# Editing a minibinder against a DUF4440 domain-containing protein

A phenylalanine projects from a loop near the N-terminus of the target, a DUF4440 domain-containing protein from Thermomonosporaceae. Short helical stretches and a strand complete the site, which is approached by a 74-residue, three-helix minibinder. All structures and binding effects described here are computed, not measured.

Target sequence: MNPDSFDIYRLLPFSRDDFAAAADLAQRFTAAYGTYRFDEDPKVYVDRLGGMVTEELRAELARGASAPGLLDERRQEQVVAAGTATLDRIRDVENNSVIFLVTGQQRVTRSGEEAQERRQYAVTVSRDGGSWRVYAFEPADVGQAGDTG

Starting binder: MKLSDEQVAELRENLAAIEAGVEVNTDDPELQYGIVEWLAGLLERRGDFEKARQLRELAARFAEAAEEERRRQQ

In the starting model, binder helix 1 runs past target Phe6 and Leu11, and the following loop approaches target Arg16. Helix 2 covers a hydrophobic surface that includes target Ile8, Tyr9, Phe19 and Ile90. Edits always refer to the binder, and each candidate is compared with the parent sequence, the best design up to that point.

## L58F

Binder Leu58, in helix 3, rests against target Phe6. With phenylalanine here, computed binding is essentially unchanged, and the parent sequence stays. The new ring meets the same residue, so the extra bulk appears to be tolerated without adding anything.

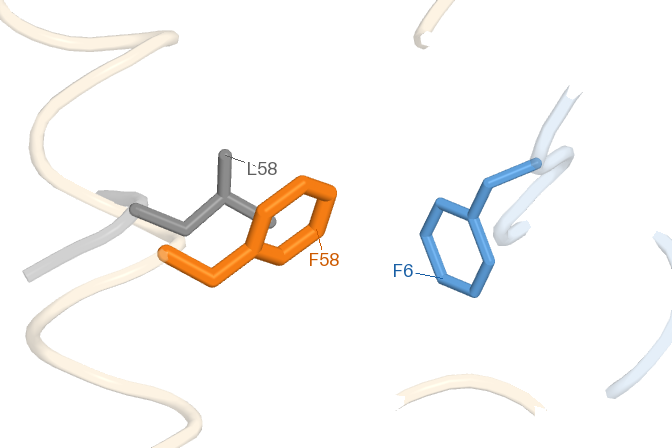
L58F beside target Phe6, with the old side chain in gray, the new one in orange and target residues in blue. Each close-up shows one of several predicted models, with close polar atoms joined by dashes; the discussion ignores those that don't recur across predictions.

## N14L+N25D

Binder Asn14, in helix 1, lies against target Phe6, while Asn25, in the following loop, has no steady target contact. The candidate outperforms in silico and becomes the parent sequence.

Leu14 only grazes target Phe6, Asp7 and Ile8, and Asp25 forms a salt bridge with target Arg16. Binder Phe62 also reaches Phe6, while binder Met1 leaves target Pro13. A nonpolar neighbor for the ring and a negative charge for the arginine are both plausible benefits, which this pair cannot separate.

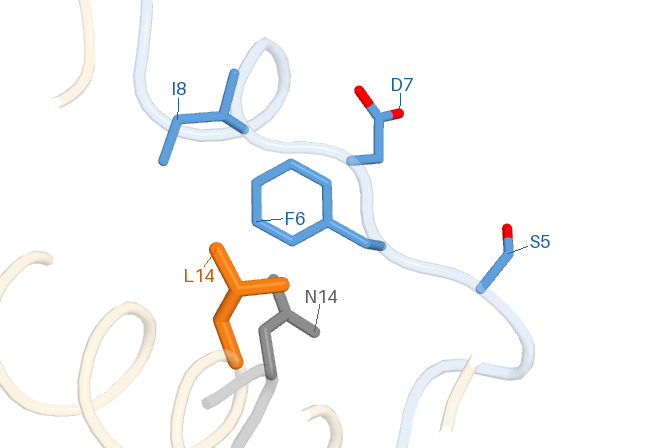
N14L with target Ser5, Phe6, Asp7 and Ile8.

## E10Q

Binder Glu10, in helix 1, makes a salt bridge with target Arg10 and leans on target Leu11. Computed binding goes down sharply with glutamine, and the edit is dropped.

Gln10 keeps the Leu11 contact but loses the salt bridge. Binder Ile18 and Val24 also leave target Phe6, and Ile35 leaves target Ile90. Because the two side chains are similar in shape, the charge probably helps hold the wider interface in place.

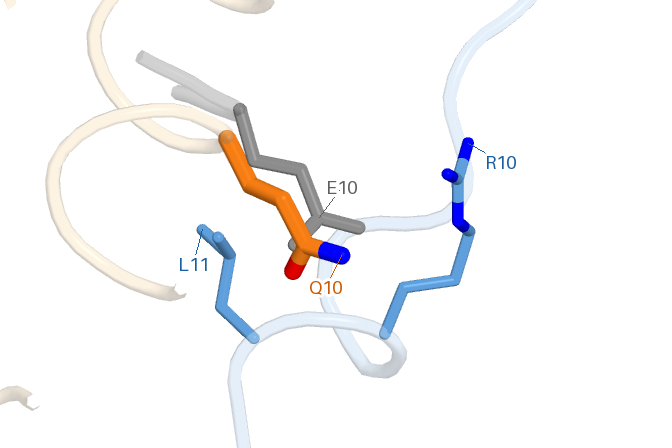
E10Q with target Arg10 and Leu11.

## L14V+D27Y

Binder Leu14 brushes target Phe6, Asp7 and Ile8, and the loop residue Asp27 is at the margin of target Arg16. This pair is computed to be unfavorable and is not kept.

Val14 sits against Phe6 and Tyr27 against Arg16, so the contacts do not explain the loss. Valine's weaker preference for helices may contribute.

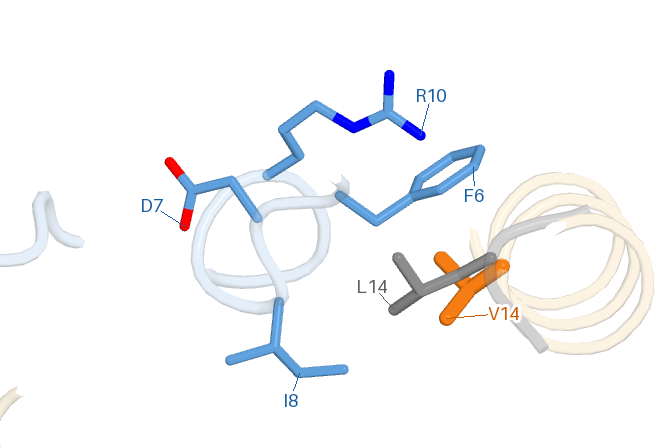
L14V with target Phe6, Asp7, Ile8 and Arg10.

## E23Q+L58R

Binder Glu23, in the loop, lightly contacts target Ser5 and Phe6, and Leu58 meets Phe6 from helix 3. The candidate underperforms severely in silico, leaving the parent sequence in place.

The complex cannot be modelled reliably, so new contacts are unknown. Arginine may bring an unwelcome charge into the nonpolar surroundings of Phe6, but E23Q could also be responsible.

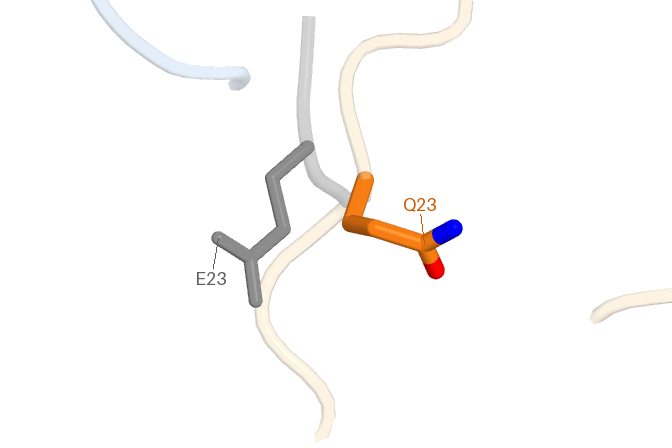
E23Q, with the variant laid onto the earlier design's pose and no target residue close enough to be drawn.

## L31M+Q32S

In helix 2, binder Leu31 covers target Phe19 and Ala20, and Gln32 lies along target Tyr9. Editing both is computed to be strongly unfavorable, and neither edit is retained.

Met31 contacts target Tyr9 and Ile90 instead, while the short Ser32 hardly reaches Ile8 and Tyr9. Binder Trp38 loses target Ile90, and Phe62 loses Phe6. The helix seems to seat differently, though either edit could cause this.

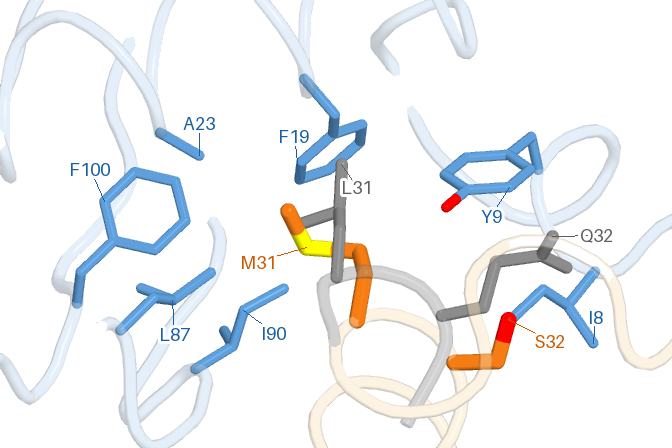
L31M+Q32S among target residues including Ile8, Tyr9, Phe19 and Ile90.

## M1K+L31G

Binder Met1 hydrogen-bonds through its backbone to target Asp92, and Leu31 sits on target Phe19 and Ala20. Computed binding falls steeply, so the parent sequence stands.

No dependable binding arrangement emerges. Glycine removes a hydrophobic side chain and tends to destabilize helices, making it a likely cause, although M1K is not tested separately.

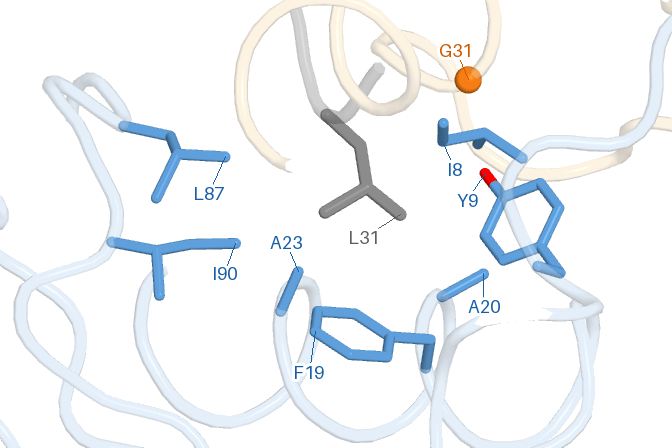
L31G, laid onto the earlier design's pose, with target residues including Tyr9, Phe19, Ala20 and Leu87.

## I18M+I35L

Binder Ile18, in helix 1, touches target Phe6. Ile35, in helix 2, nestles among target Ile8, Tyr9, Leu12, Phe19 and Ile90. In silico, the candidate underperforms by a wide margin and is discarded.

Met18 makes only a glancing contact with Phe6, and Leu35 loses Ile8 while keeping its other partners. Both edits preserve hydrophobicity, which suggests that shape matters at one or both positions.

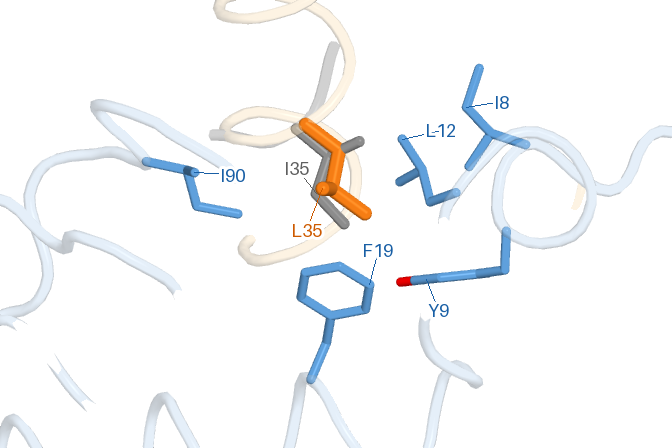
I35L with target Ile8, Tyr9, Leu12, Phe19 and Ile90.

## Q32Y+Y33H

Binder Gln32 lies against target Tyr9, and its helix 2 neighbor Tyr33 makes no lasting target contact. The combination is computed to be highly unfavorable and is not carried forward.

Tyr32 contacts target Ile8 and Tyr9, and His33 stays clear of the target. Binder Trp38 gains target Leu12, but Ile18, Leu58 and Phe62 all lose Phe6. A bulky ring at position 32 may displace the binder, or Y33H may disturb its fold.

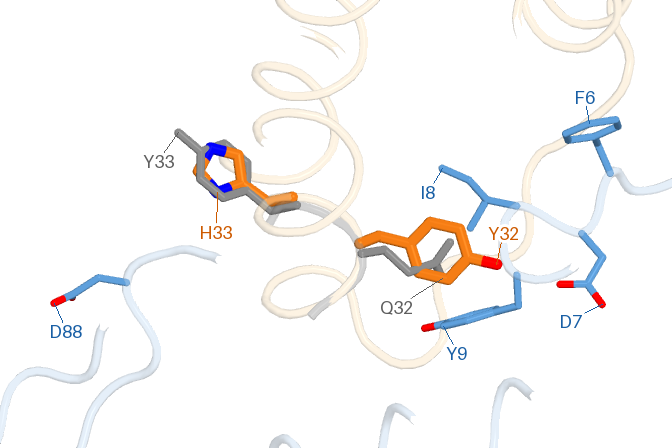
Q32Y+Y33H with target residues including Phe6, Ile8, Tyr9 and Asp88.

## D27Y

Binder Asp27 only skims target Arg16. Tyrosine alone leaves computed binding about level, and the parent sequence is unchanged.

Tyr27 lies against the arginine, while binder Phe62 loses target Phe6. This neutral result points to L14V as the likelier source of the loss in L14V+D27Y.

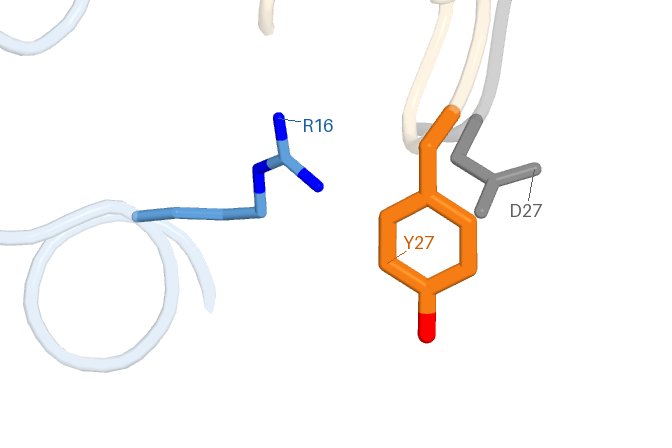
D27Y beside target Arg16.

## E13D

Binder Glu13, in helix 1, touches the target's own Met1. The shorter aspartate performs about equally in silico and is not adopted.

Asp13 makes faint contact with target Asn2 and Pro3. These contacts with the target's N-terminus probably contribute little.

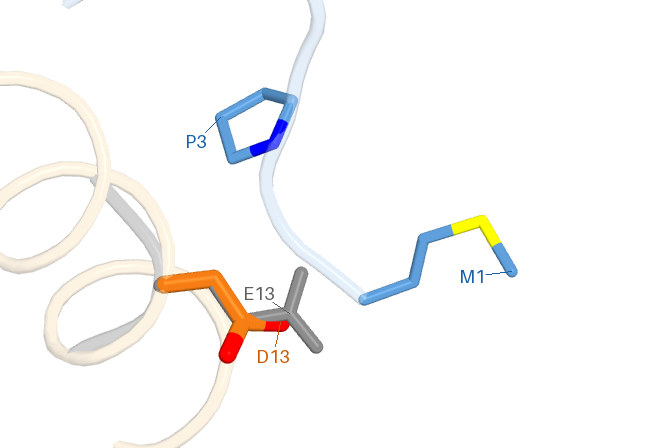
E13D with target Met1 and Pro3.

## G34H

Binder Gly34, in helix 2, scarcely reaches target Ile90. With histidine, computed binding goes up, and this candidate becomes the parent sequence.

His34 lies along the target strand from Leu87 to Ile90 and hydrogen-bonds to the backbone of Asp88. It appears to fill space that glycine leaves empty while satisfying a polar backbone group. Replacing glycine may also steady the helix.

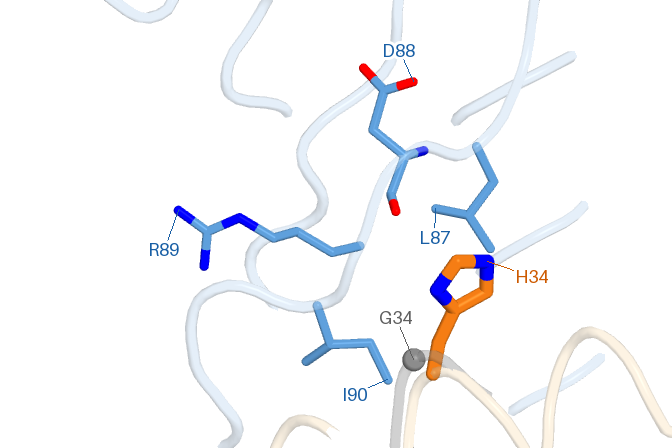
G34H with target Leu87, Asp88, Arg89 and Ile90.

## L14N

In the current parent sequence, binder Leu14 contacts target Phe6 and Leu11. Restoring the original asparagine is computed to be unfavorable, so leucine stays.

Asn14 keeps Phe6 but loses Leu11. This single reversal indicates that leucine contributes in its own right, probably because it suits both the nonpolar neighbors and the helix.

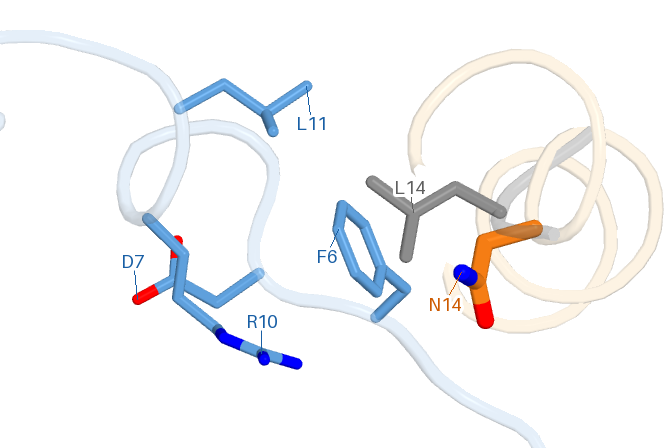
L14N with target Phe6, Asp7, Arg10 and Leu11.

## I18T+D28E

Binder Ile18 adjoins target Phe6, and the loop residue Asp28 is in slight contact with target Arg16. The pair is computed to be roughly neutral and is set aside.

Thr18 still meets Phe6, whereas Glu28 has no steady partner. Threonine shares isoleucine's branching near the backbone, which may preserve the fit.

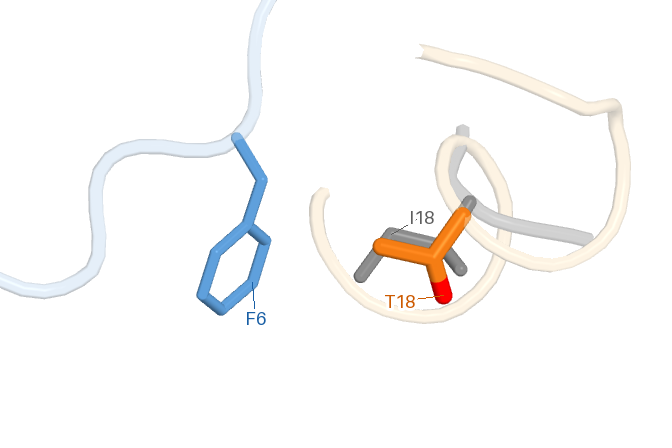
I18T beside target Phe6.

## L31I+W38F

Binder Leu31 covers target Phe19 and Ala20. Further along helix 2, Trp38 rests on target Ile90, Asp92 and Val93. This candidate outperforms in silico and takes over as the parent sequence.

Ile31 keeps the same partners, and Phe38 adds target Arg91. Elsewhere, binder Met1 gains target Leu12, Gln7 gains Leu11 and Asp28 gains Arg16. Binder Glu23 loses a backbone hydrogen bond with Phe6, and Asp27 loses a salt bridge with Arg16. The smaller ring may settle more closely against the strand, but the benefit cannot be assigned to either edit alone.

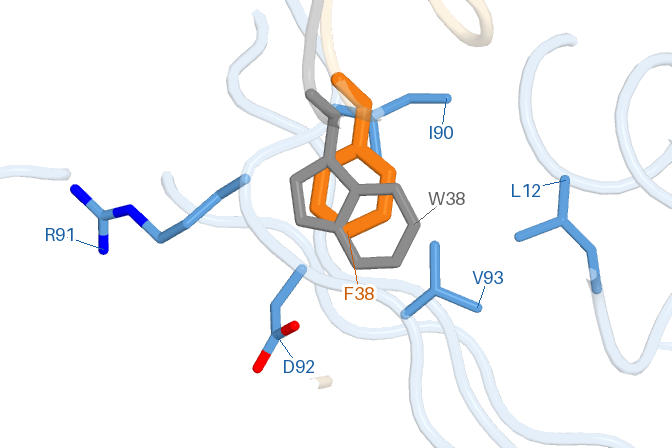
W38F with target Leu12, Ile90, Arg91, Asp92 and Val93.

## L14M+L58T

Binder Leu14 and Leu58 both flank target Phe6. Computed binding goes down when both are replaced, and the leucines are retained.

Met14 and Thr58 still touch Phe6, Met14 adds target Ile8, and binder Phe62 returns to Phe6. However, binder Asp28 loses its salt bridge with target Arg16, Gln32 leaves that arginine, and Ile31 leaves Ala20. Repacking around Phe6 may loosen the other side of the interface.

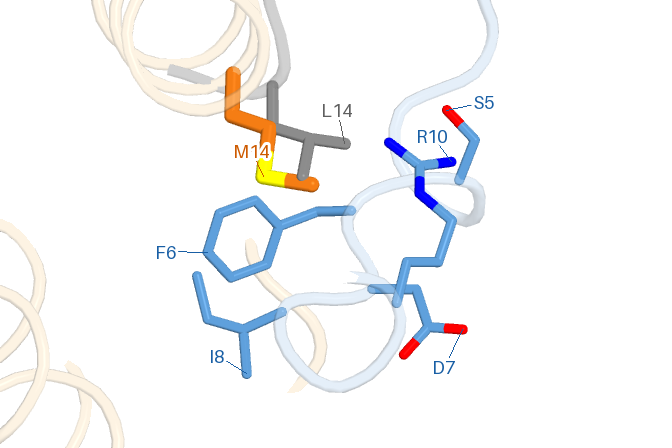
L14M with target residues including Phe6, Asp7, Ile8 and Arg10.

## D27E+F38P

Binder Asp27 sits at the fringe of target Arg16, while Phe38 spans the target strand from Ile90 to Val93. The candidate underperforms drastically in silico and is not kept.

Its placement on the target is too uncertain to give contacts. Proline is the likelier cause, since it removes the aromatic ring and interrupts the hydrogen bonding of helix 2, although D27E is not tested alone.

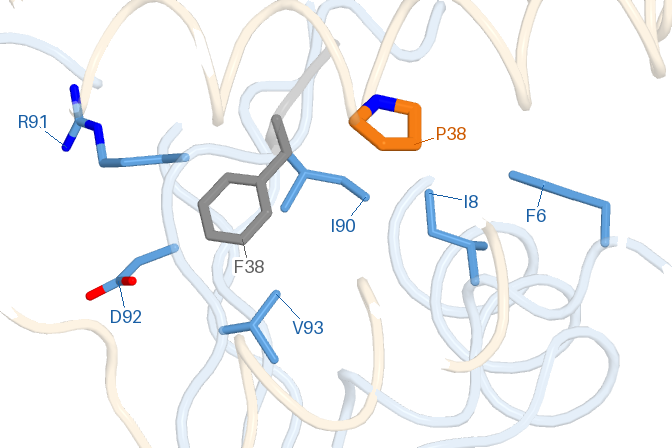
F38P, laid onto the earlier design's pose, with target residues including Ile90, Arg91, Asp92 and Val93.

## The resulting design

The best design carries N14L+N25D+L31I+G34H+W38F. It far outperforms the starting binder in silico, and its interface is predicted with confidence.

Final binder: MKLSDEQVAELRELLAAIEAGVEVDTDDPEIQYHIVEFLAGLLERRGDFEKARQLRELAARFAEAAEEERRRQQ

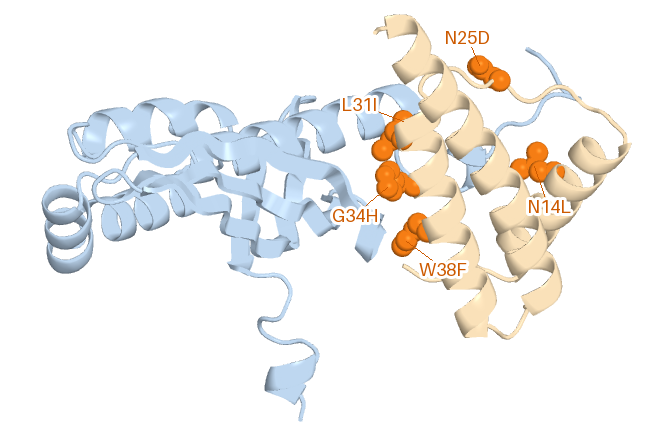
The whole final complex, with the target in pale blue, the binder in pale orange and side chains that differ from the start as orange spheres.

## What the target wants from a binder

The predictions favor a nonpolar surround for target Phe6, supplied by binder Leu14, Ile18, Val24 and Leu58. Leucine is the best residue tried at position 14. Phenylalanine is tolerated at 58, as is threonine at 18 when paired with D28E.

Along helix 2, they favor branched hydrophobic side chains at 31 and 35, against target Phe19, Ala20 and Tyr9, with Gln32 hydrogen-bonding to Tyr9. The target strand is best met by His34, which combines a ring with a backbone hydrogen bond, and by Phe38, whose advantage is seen only together with Ile31.

Acidic side chains complement the target's arginines. Binder Glu10 pairs with Arg10, the clearest case of a charge worth keeping, while Asp25 and Asp28 pair with Arg16. Positions 13 and 27 appear more permissive.

The predictions argue against neutralizing Glu10 or returning asparagine to position 14. On the less direct evidence of paired edits, they also discourage glycine or proline at the hydrophobic contacts of helix 2, arginine at 58, resizing Gln32, and assuming that hydrophobic side chains are interchangeable.